Scientist: A phenylalanine sits among the largely charged and polar side chains of this helical site on FliJ, a flagellar protein from Listeriaceae. The target sequence is: MHDKDREIDSWNQRLRHVADDQYAKEREIRRQKQLLDEVDFVHNRNNRLFHELGSTWHRDREMAVFLDTQRHEYQRQHFHVVDGMEEEQVRMEREKRALIEKESDYYAARRKVELGGEQV

The starting antibody Fv is: VH: EVQLVQSGAEVKKPGSSVKVSCKASGGTLINYLVSWVRQAPGQGLEWMGGIHPMYRITNYAQKFQGRVTITADESTSTAYMELSSLRSEDTAVYYCARTGAATGRGGSWGQGTLVTVSS VL: NFMLTQPHSVSESPGKTVTISCTRSSGSIRPPLFYWYQQRPGSAPTTVIYRRRLVASGVPDRFSGSIDSSSNSASLTISGLKTEDEADYYCQSRDYFTSLSVFGGGTKLTVL

Modelled complex:
């Protein structure tokens, strides 16, 4: 009984740590989604800037080419950054699912100890 | 979760105009790209144009340039698409859709609006 | 200035895996924004994949997207097929700055 009780307590401690890890991961995911929303806001402001610059300089061929080049470079860089942020989001969601499965495994392991103690 | 609710079905005569509305419920349009897409009976999806409501920047498919006007009203979270000089081939279901301009997040589609053009 | 080509139809048995292709006729499939949409009969489309491979909120993770630069194509893969997956599927390419868009012709998925 004492060894069984200690082992159950050990599994309970592991389950508490898994629950803490799940909570931390959920907060991380929520913060990342907030950052992605802010990215869309910033992108919309930059689109306005490029639109206004294009309107201002539409008759200056050299400036128009320069602005178009800068717009494409911004697009490339921003797309790459956002792509990396969203790959991080996918990774966090996968880790969250792994933590859920880990919790299920720990419950099963504790159950085996509980049932083993009931056997003659 | 945002829902896009569109105005009801319309029956129009050739040569007339139609204006379809798309209202966001449970969210906003201001920070999103709003697109209009149509689908003729038995056909695929066809992009018509879009608007960035914060700056009222619009882009239209070349096919519809000169016949389509897309607008938005920030105070009511409503976008509009007006198609003029209607023809029988404009008979279609018209959809609005919302998405994050950079991220593609927050996507949602309206229920569709059937516009029938017949004589 | 480009087209997106999809197979007209595909079919597969429940529990199996299907892949629907979307090939860009000219210009690079990277870095455009790509989307996949599901449309059941009589219903509005719903977003399944955004930004080429990211699964939309509420979509089962048996749906996945990928990009193959060598064939200039995007793919939608559905594993563990269910009868409720029977629908039309559309790809869309969207320009990052102008938002000008092209849809693929659509693929009818039949689950037999």
């Amino acid at each position: 009984m004492h060894d069984k009780d200690r082992e159950i307590d050990s599994w309970n401690q592991r389950l508490r740590h898994v629950a803490d890890d799940q909570y931390a991961k959920e907060r991380e995911i929520r913060r990342q989604k907030q950052l992605l929303d802010e990215v869309d806001f910033v992108h919309n402001r930059n689109n306005r800037l490029f639109h206004e610059l294009g309107s201002t300089w539409h008759r200056d061929r050299e400036m128009a080419v320069f602005l178009d080049t800068q717009r494409h470079e911004y697009q490339r860089q921003h797309f790459h950054v956002v792509d990396g942020m969203e790959e991080e989001q996918v990774r966090m969601e996968r880790e969250k699912r792994a933590l859920i499965e880990k919790e299920s495994d720990y419950y099963a392991a504790r159950r085996k100890v509980e049932l083993g103690g009931e056997q003659v | 979760e945002v829902q896009l609710v569109q105005s009801g079905a319309e029956v129009k005569k050739p040569g007339s105009s139609v204006k379809v509305s798309c209202k966001a419920s449970g969210g906003t349009l201001i920070n999103y790209l709003v697109s209009w897409v149509r689908q003729a009976p038995g056909q695929g999806l066809e992009w018509m144009g879009g608007i960035h409501p914060m700056y009222r920047i619009t882009n239209y498919a070349q096919k519809f340039q000169g016949r389509v006007t897309i607008t938005a009203d920030e105070s009511t979270s409503t976008a509009y698409m007006e198609l003029s000089s209607l023809r029988s081939e404009d008979t279609a279901v018209y959809y609005c859709a919302r998405t994050g301009a950079a991220t593609g997040r927050g996507g949602s589609w309206g229920q569709g609006t059937l516009v029938t053009v017949s004589s | 200035n480009f087209m997106l080509t999809q197979p007209h139809s595909v079919s597969e048995s429940p529990g199996k895996t299907v892949t629907i292709s979307c090939t860009r006729s000219s210009g690079s499939i990277r870095p455009p924004l790509f989307y996949w949409y599901q449309q059941r009969p009589g219903s509005a489309p719903t977003t399944v994949i955004y930004r080429r491979r990211l699964v939309a909120s509420g979509v089962p993770d048996r749906f996945s997207g990928s990009i193959d630069s060598s064939s200039n194509s995007a793919s939608l893969t559905i594993s563990g097929l269910k009868t409720e997956d029977e629908a039309d599927y559309y790809c869309q390419s969207r320009d990052y700055f102008t938002s000008l868009s092209v849809f693929g012709g659509g693929t009818k998925l039949t689950v037999l």

Colleague: That is Phe79, which meets the VL loops, as do the acidic Asp83, Glu86 and Glu87. VH covers the stretch from Lys33 to His51. Binder residues carry VH or VL, unlabelled ones are the target's, and numbering is sequential along each chain. Every structure and effect on binding here is a model's prediction, with nothing measured.

Scientist: What happens with asparagine in place of VH Gly100?

Colleague: It is predicted to be harmful. The glycine, in CDR-H3, only grazes Asp40, and with asparagine the model cannot place the binder reliably. The loop may need glycine's flexibility or small size.

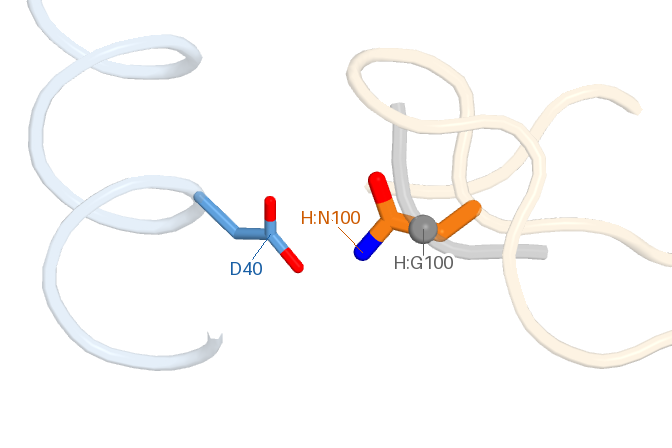
Asparagine in place of VH Gly100 near Asp40, with the old residue gray, the new orange and the target's blue. These views use one predicted model apiece and draw its polar contacts as dashes; the discussion ignores those that don't recur across predictions.

Scientist: And asparagine in place of both VH His52 and VH Ala101?

Colleague: The pair is predicted to be tolerated, with no real gain, so the start remains the running best. VH position 52 brushes Asn44 either way. VH Asn101 turns a glancing contact with Asn44 into a hydrogen bond, while VH Thr103 loses its packing against Val39.

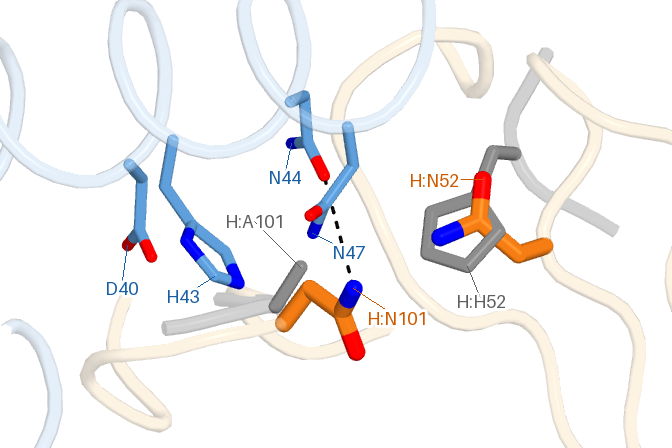
Asparagine in place of VH His52 and VH Ala101, with Asp40, His43, Asn44 and Asn47.

Scientist: Serine in place of VH Asn31, with phenylalanine in place of VH Arg105?

Colleague: Predicted binding is weaker. VH Asn31 has a backbone hydrogen bond with Asn44, and VH Arg105 lies against Lys33 and Leu36 while pairing with Asp37. Phenylalanine cannot form that salt bridge, but the new pose is uncertain and either mutation could be responsible.

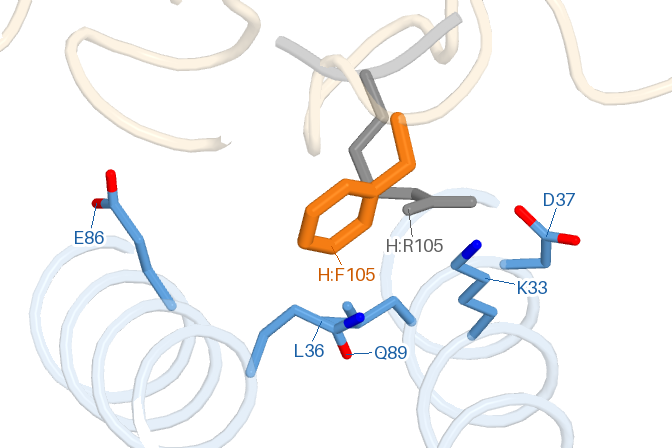
Phenylalanine in place of VH Arg105, with Lys33, Leu36 and Asp37.

Scientist: What about tyrosine in place of VL Pro31 and arginine in place of VL Val55?

Colleague: Together they are predicted to improve binding, giving a new running best. The tyrosine rests on Phe79 as the proline does. The valine has no steady contact, and its replacement sits near the like-charged Arg97, so the contacts don't explain the gain.

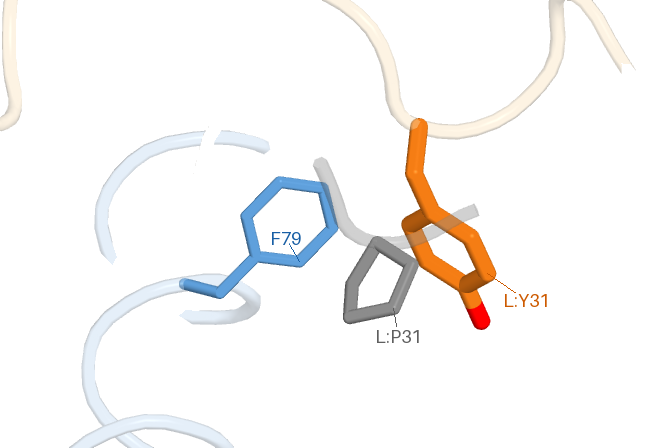
Tyrosine in place of VL Pro31, beside Phe79.

Scientist: From there, arginine in place of VL Tyr31 and phenylalanine in place of VL Tyr96?

Colleague: This design is predicted to be advantageous, and both mutations carry forward. VL Arg31 only skims Phe79 and His80, whereas the tyrosine packs against Phe79. VL Phe96 gives up a hydrogen bond to His78 but lies against His43 as well as Phe79. A plain ring may suit that aromatic patch, though neither mutation is isolated.

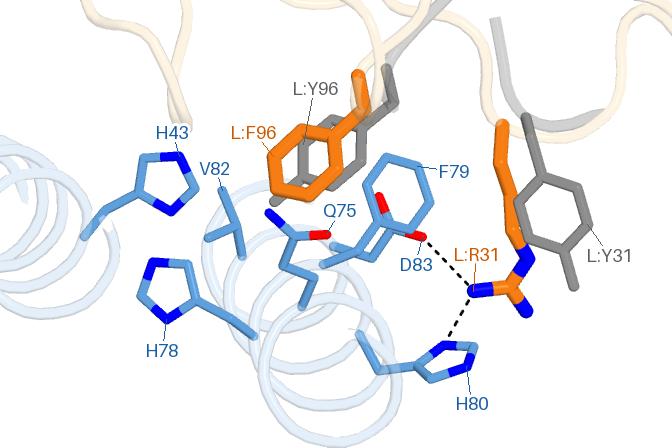
Arginine in place of VL Tyr31 and phenylalanine in place of VL Tyr96, with His43, His78, Phe79 and His80.

Scientist: Isoleucine in place of VL Arg51?

Colleague: It is predicted to be severely damaging. This CDR-L2 arginine packs against Val82 and Glu86 and forms salt bridges with Asp83 and Glu86. Isoleucine yields no dependable pose, probably because a short, uncharged side chain cannot pair with those acids.

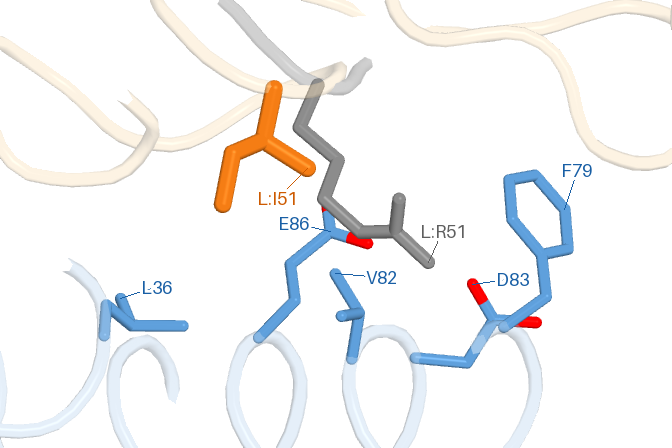
Isoleucine in place of VL Arg51, with Val82, Asp83 and Glu86.

Scientist: How does asparagine in place of VH Tyr55 fare?

Colleague: That design is less likely to bind, by the model. The CDR-H2 tyrosine hydrogen-bonds to Asn47 and spreads across Asn47, Arg48 and His51. Asparagine keeps Arg48 and bonds to the backbone of Asn44, which apparently doesn't replace the ring's broad coverage.

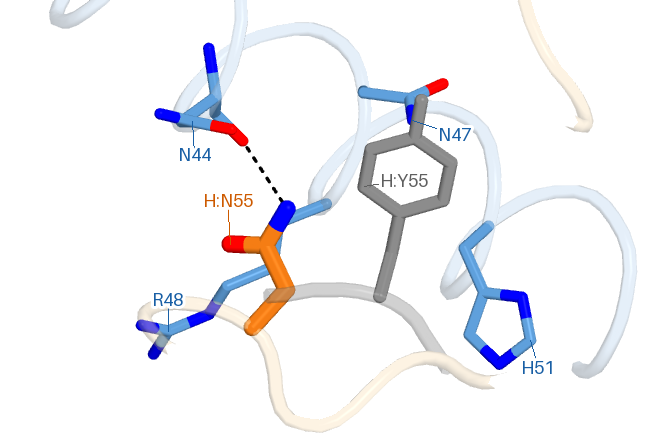
Asparagine in place of VH Tyr55, with Asn44, Asn47, Arg48 and His51.

Scientist: And valine in place of VL Tyr50?

Colleague: Predicted binding is far weaker. This framework tyrosine merely brushes Leu36, and valine merely brushes Glu86, so direct contacts don't account for the drop. The ring may support the neighbouring loops.

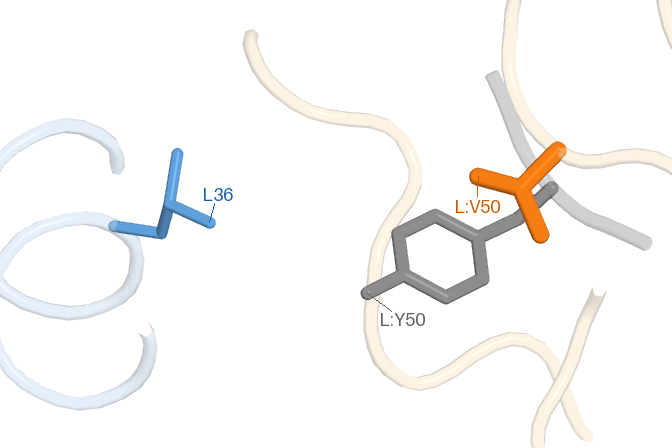
Valine in place of VL Tyr50, with Leu36.

Scientist: Asparagine in place of VH His52, now with tyrosine in place of VL Phe96?

Colleague: The combination is predicted to impair binding. VH Asn52 gains only a faint contact with Asn44, while VL Tyr96 keeps Phe79 but loses His43. VH Tyr55 also loses its hydrogen bond to Asn47, so the cost may be spread across both chains.

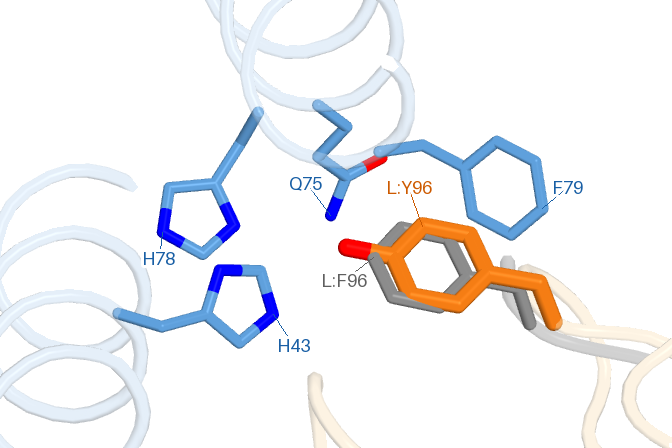
Tyrosine in place of VL Phe96, with His43, Gln75, His78 and Phe79.

Scientist: What of leucine in place of VH Ala102 and asparagine in place of VH Arg105?

Colleague: The pair is predicted to be harmful. Leucine keeps alanine's backbone hydrogen bond to Asp40 and its contact with His43, adding His78, Phe79 and Val82. Asparagine trades the Asp37 salt bridge for a hydrogen bond and leaves Lys33 and Leu36. Those losses may outweigh the added packing, or leucine may crowd the site.

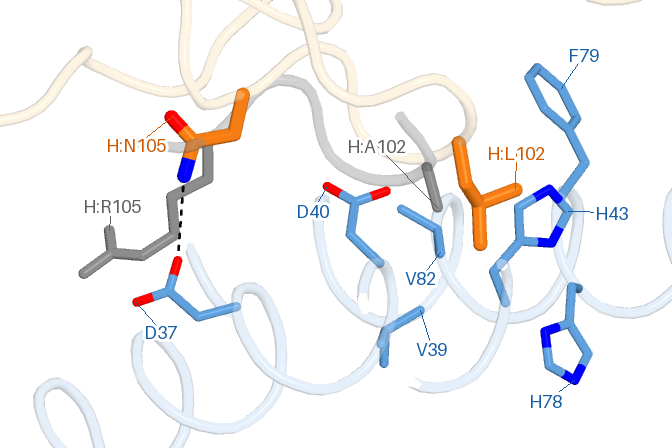
Leucine in place of VH Ala102 and asparagine in place of VH Arg105, with Asp37, Asp40, His43 and Phe79.

Scientist: Phenylalanine in place of VL Arg31, with tyrosine in place of VL Phe96?

Colleague: Predicted binding is weaker. VL Phe31 replaces light contacts with packing against Gln75, Arg76 and Phe79, and VL Tyr96 adds a hydrogen bond to His78. But VL Phe97 loses Arg76, VL Arg53 loses Val90 and VH Met54 loses Arg48, so local gains may come at the expense of the wider fit.

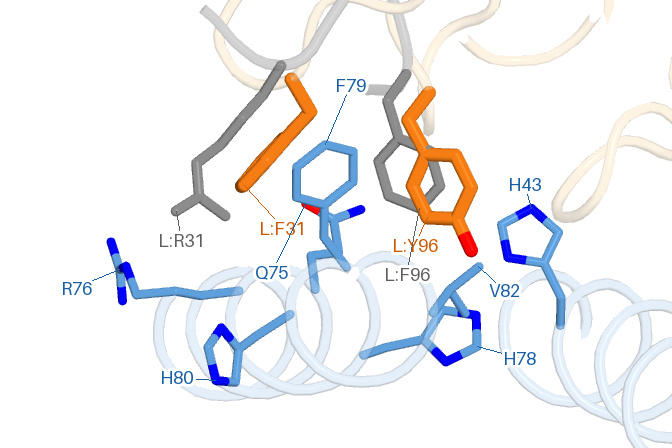
Phenylalanine in place of VL Arg31 and tyrosine in place of VL Phe96, with Gln75, Arg76, His78 and Phe79.

Scientist: Alanine in place of VH Gly100 and lysine in place of VH Arg105?

Colleague: Together they are predicted to be damaging. Alanine grazes Asp40 just as glycine does. Lysine preserves the Asp37 salt bridge but not the packing against Lys33 and Leu36. Charge alone may be insufficient, though losing the glycine could also matter.

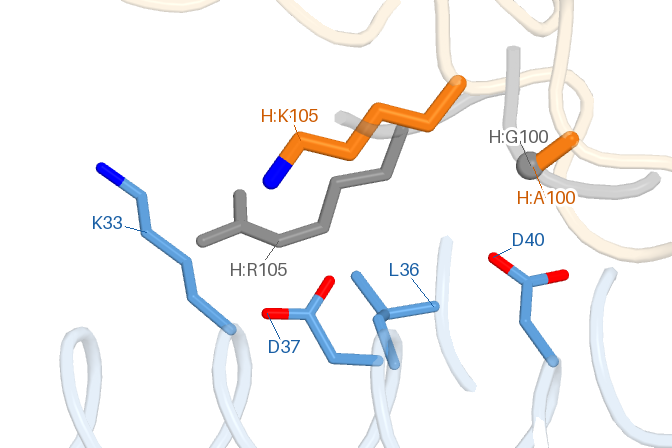
Alanine in place of VH Gly100 and lysine in place of VH Arg105, with Lys33, Leu36, Asp37 and Asp40.

Scientist: How about lysine in place of VH Ala101 and histidine in place of VH Ala102?

Colleague: That design is much less likely to bind, by the model. Both alanines sit by Asp40 and His43, and their replacements leave the pose unresolved. Two large side chains may not fit where CDR-H3 approaches the helix.

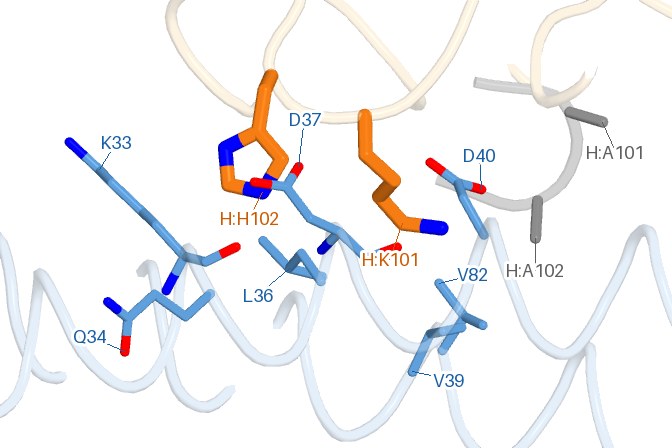
Lysine in place of VH Ala101 and histidine in place of VH Ala102, overlaid on the earlier pose, with Leu36, Asp37 and Asp40.

Scientist: Histidine in place of VL Arg51 and lysine in place of VL Arg53?

Colleague: They are predicted to impair binding. Histidine rests against Phe79 and Val82 without the salt bridges to Asp83 and Glu86. VL Arg53 pairs with Glu86 and Glu87 and touches Val90, whereas lysine holds no steady contact. These acids seem to favor arginine's reach and broad charged group.

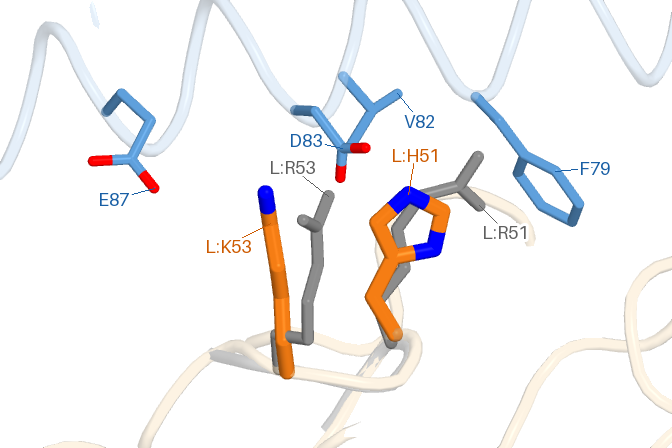
Histidine in place of VL Arg51 and lysine in place of VL Arg53, the old binder overlaid on the new pose, with Phe79, Val82, Asp83 and Glu87.

Scientist: And leucine in place of VH Asn31, with proline in place of VH Ala102?

Colleague: This is predicted to be very harmful. The original residues make backbone hydrogen bonds to Asn44 and Asp40 respectively, and no trustworthy pose emerges after mutation. Proline lacks an amide hydrogen and restricts the backbone, which could disrupt CDR-H3, but leucine may contribute too.

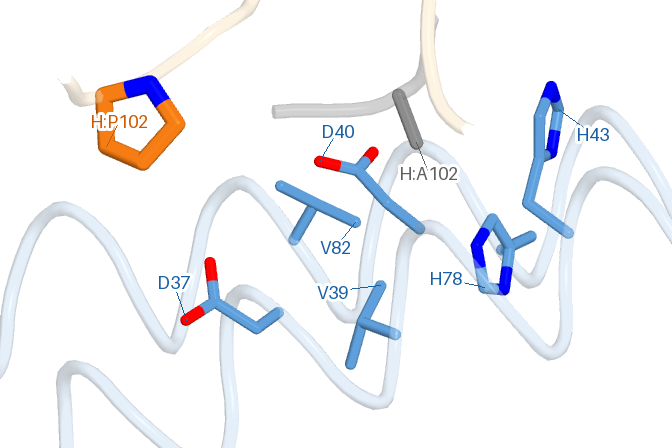
Proline in place of VH Ala102, overlaid on the earlier pose, with Val39, Asp40 and His43.

Scientist: Asparagine in place of VL Arg31?

Colleague: Predicted binding is weaker. The arginine's light contacts with Phe79 and His80 disappear, and VH Met54 shifts from Asn44, Arg45 and Arg48 to Phe41. The effect may be indirect, through how the whole Fv sits.

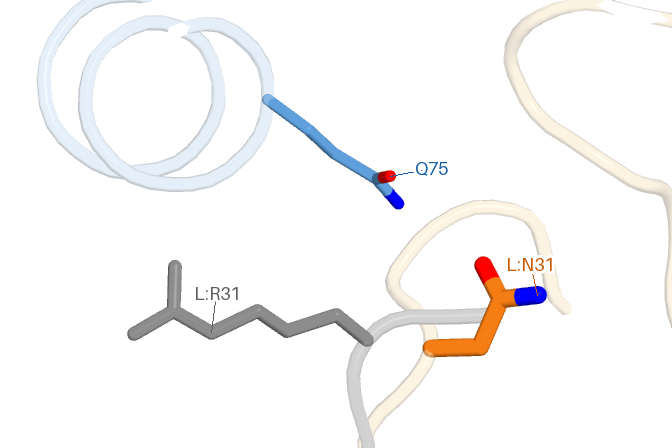
Asparagine in place of VL Arg31, the old binder overlaid on the new pose, with Gln75.

Scientist: And asparagine in place of VL Pro32?

Colleague: It is predicted to be helpful and joins the running best. The proline has no steady contact and asparagine only grazes Phe79, which explains little. Removing proline may let CDR-L1 settle more comfortably.

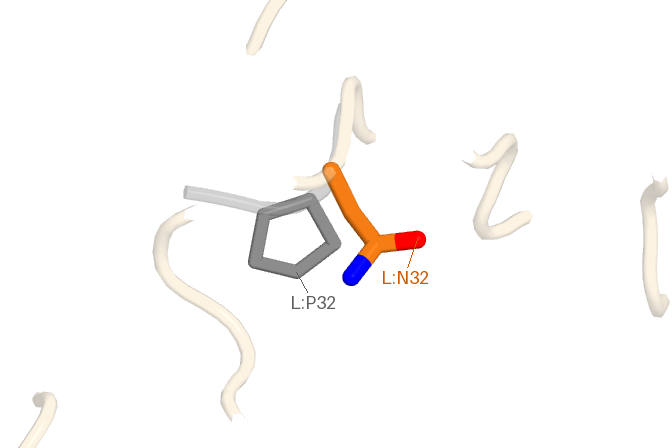
Asparagine in place of VL Pro32, with no target residue near enough to draw.

Scientist: Which design is best overall?

Colleague: That one, which differs from the start by VL Arg31, VL Asn32, VL Arg55 and VL Phe96. Its predicted binding is far stronger, with moderate confidence in the interface. Here VL Arg55 forms a salt bridge with Glu93, though it remains near Arg97. The sequence is: VH: EVQLVQSGAEVKKPGSSVKVSCKASGGTLINYLVSWVRQAPGQGLEWMGGIHPMYRITNYAQKFQGRVTITADESTSTAYMELSSLRSEDTAVYYCARTGAATGRGGSWGQGTLVTVSS VL: NFMLTQPHSVSESPGKTVTISCTRSSGSIRRNLFYWYQQRPGSAPTTVIYRRRLRASGVPDRFSGSIDSSSNSASLTISGLKTEDEADYYCQSRDFFTSLSVFGGGTKLTVL

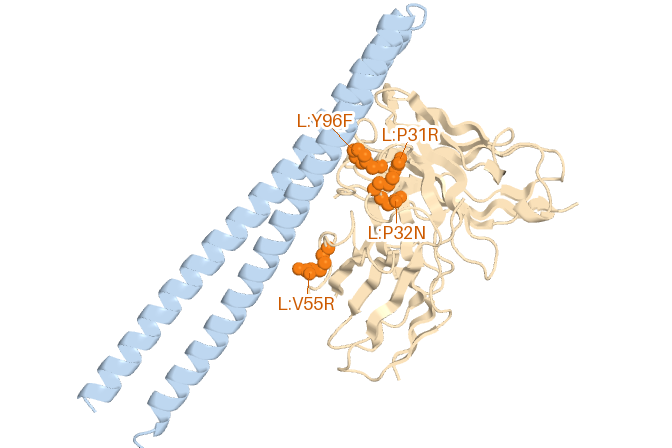
The whole final complex, target pale blue and binder pale orange, with side chains that differ from the start as orange spheres.

Scientist: So what does this target want from a binder?

Colleague: The predictions favor arginines at VL 51 to 53 facing Asp83, Glu86 and Glu87, and VH Arg105 combining packing with a salt bridge to Asp37. They favor phenylalanines at VL 96 and 97 across His43, Gln75, Arg76 and Phe79, with VH Met54 and VH Tyr55 covering the helix around Arg48. Small residues at VH 100 to 102 appear to suit the approach to Asp40, where VH Ala102 and VH Thr103 make hydrogen bonds, although asparagine is tolerated at VH 101.

They also favor VL Tyr50, VL Arg31 and VL Asn32 despite scant direct contact. They argue against replacing the salt-bridging arginines, putting bulk or proline at VH 102, and treating extra contacts as sufficient reason to keep a mutation.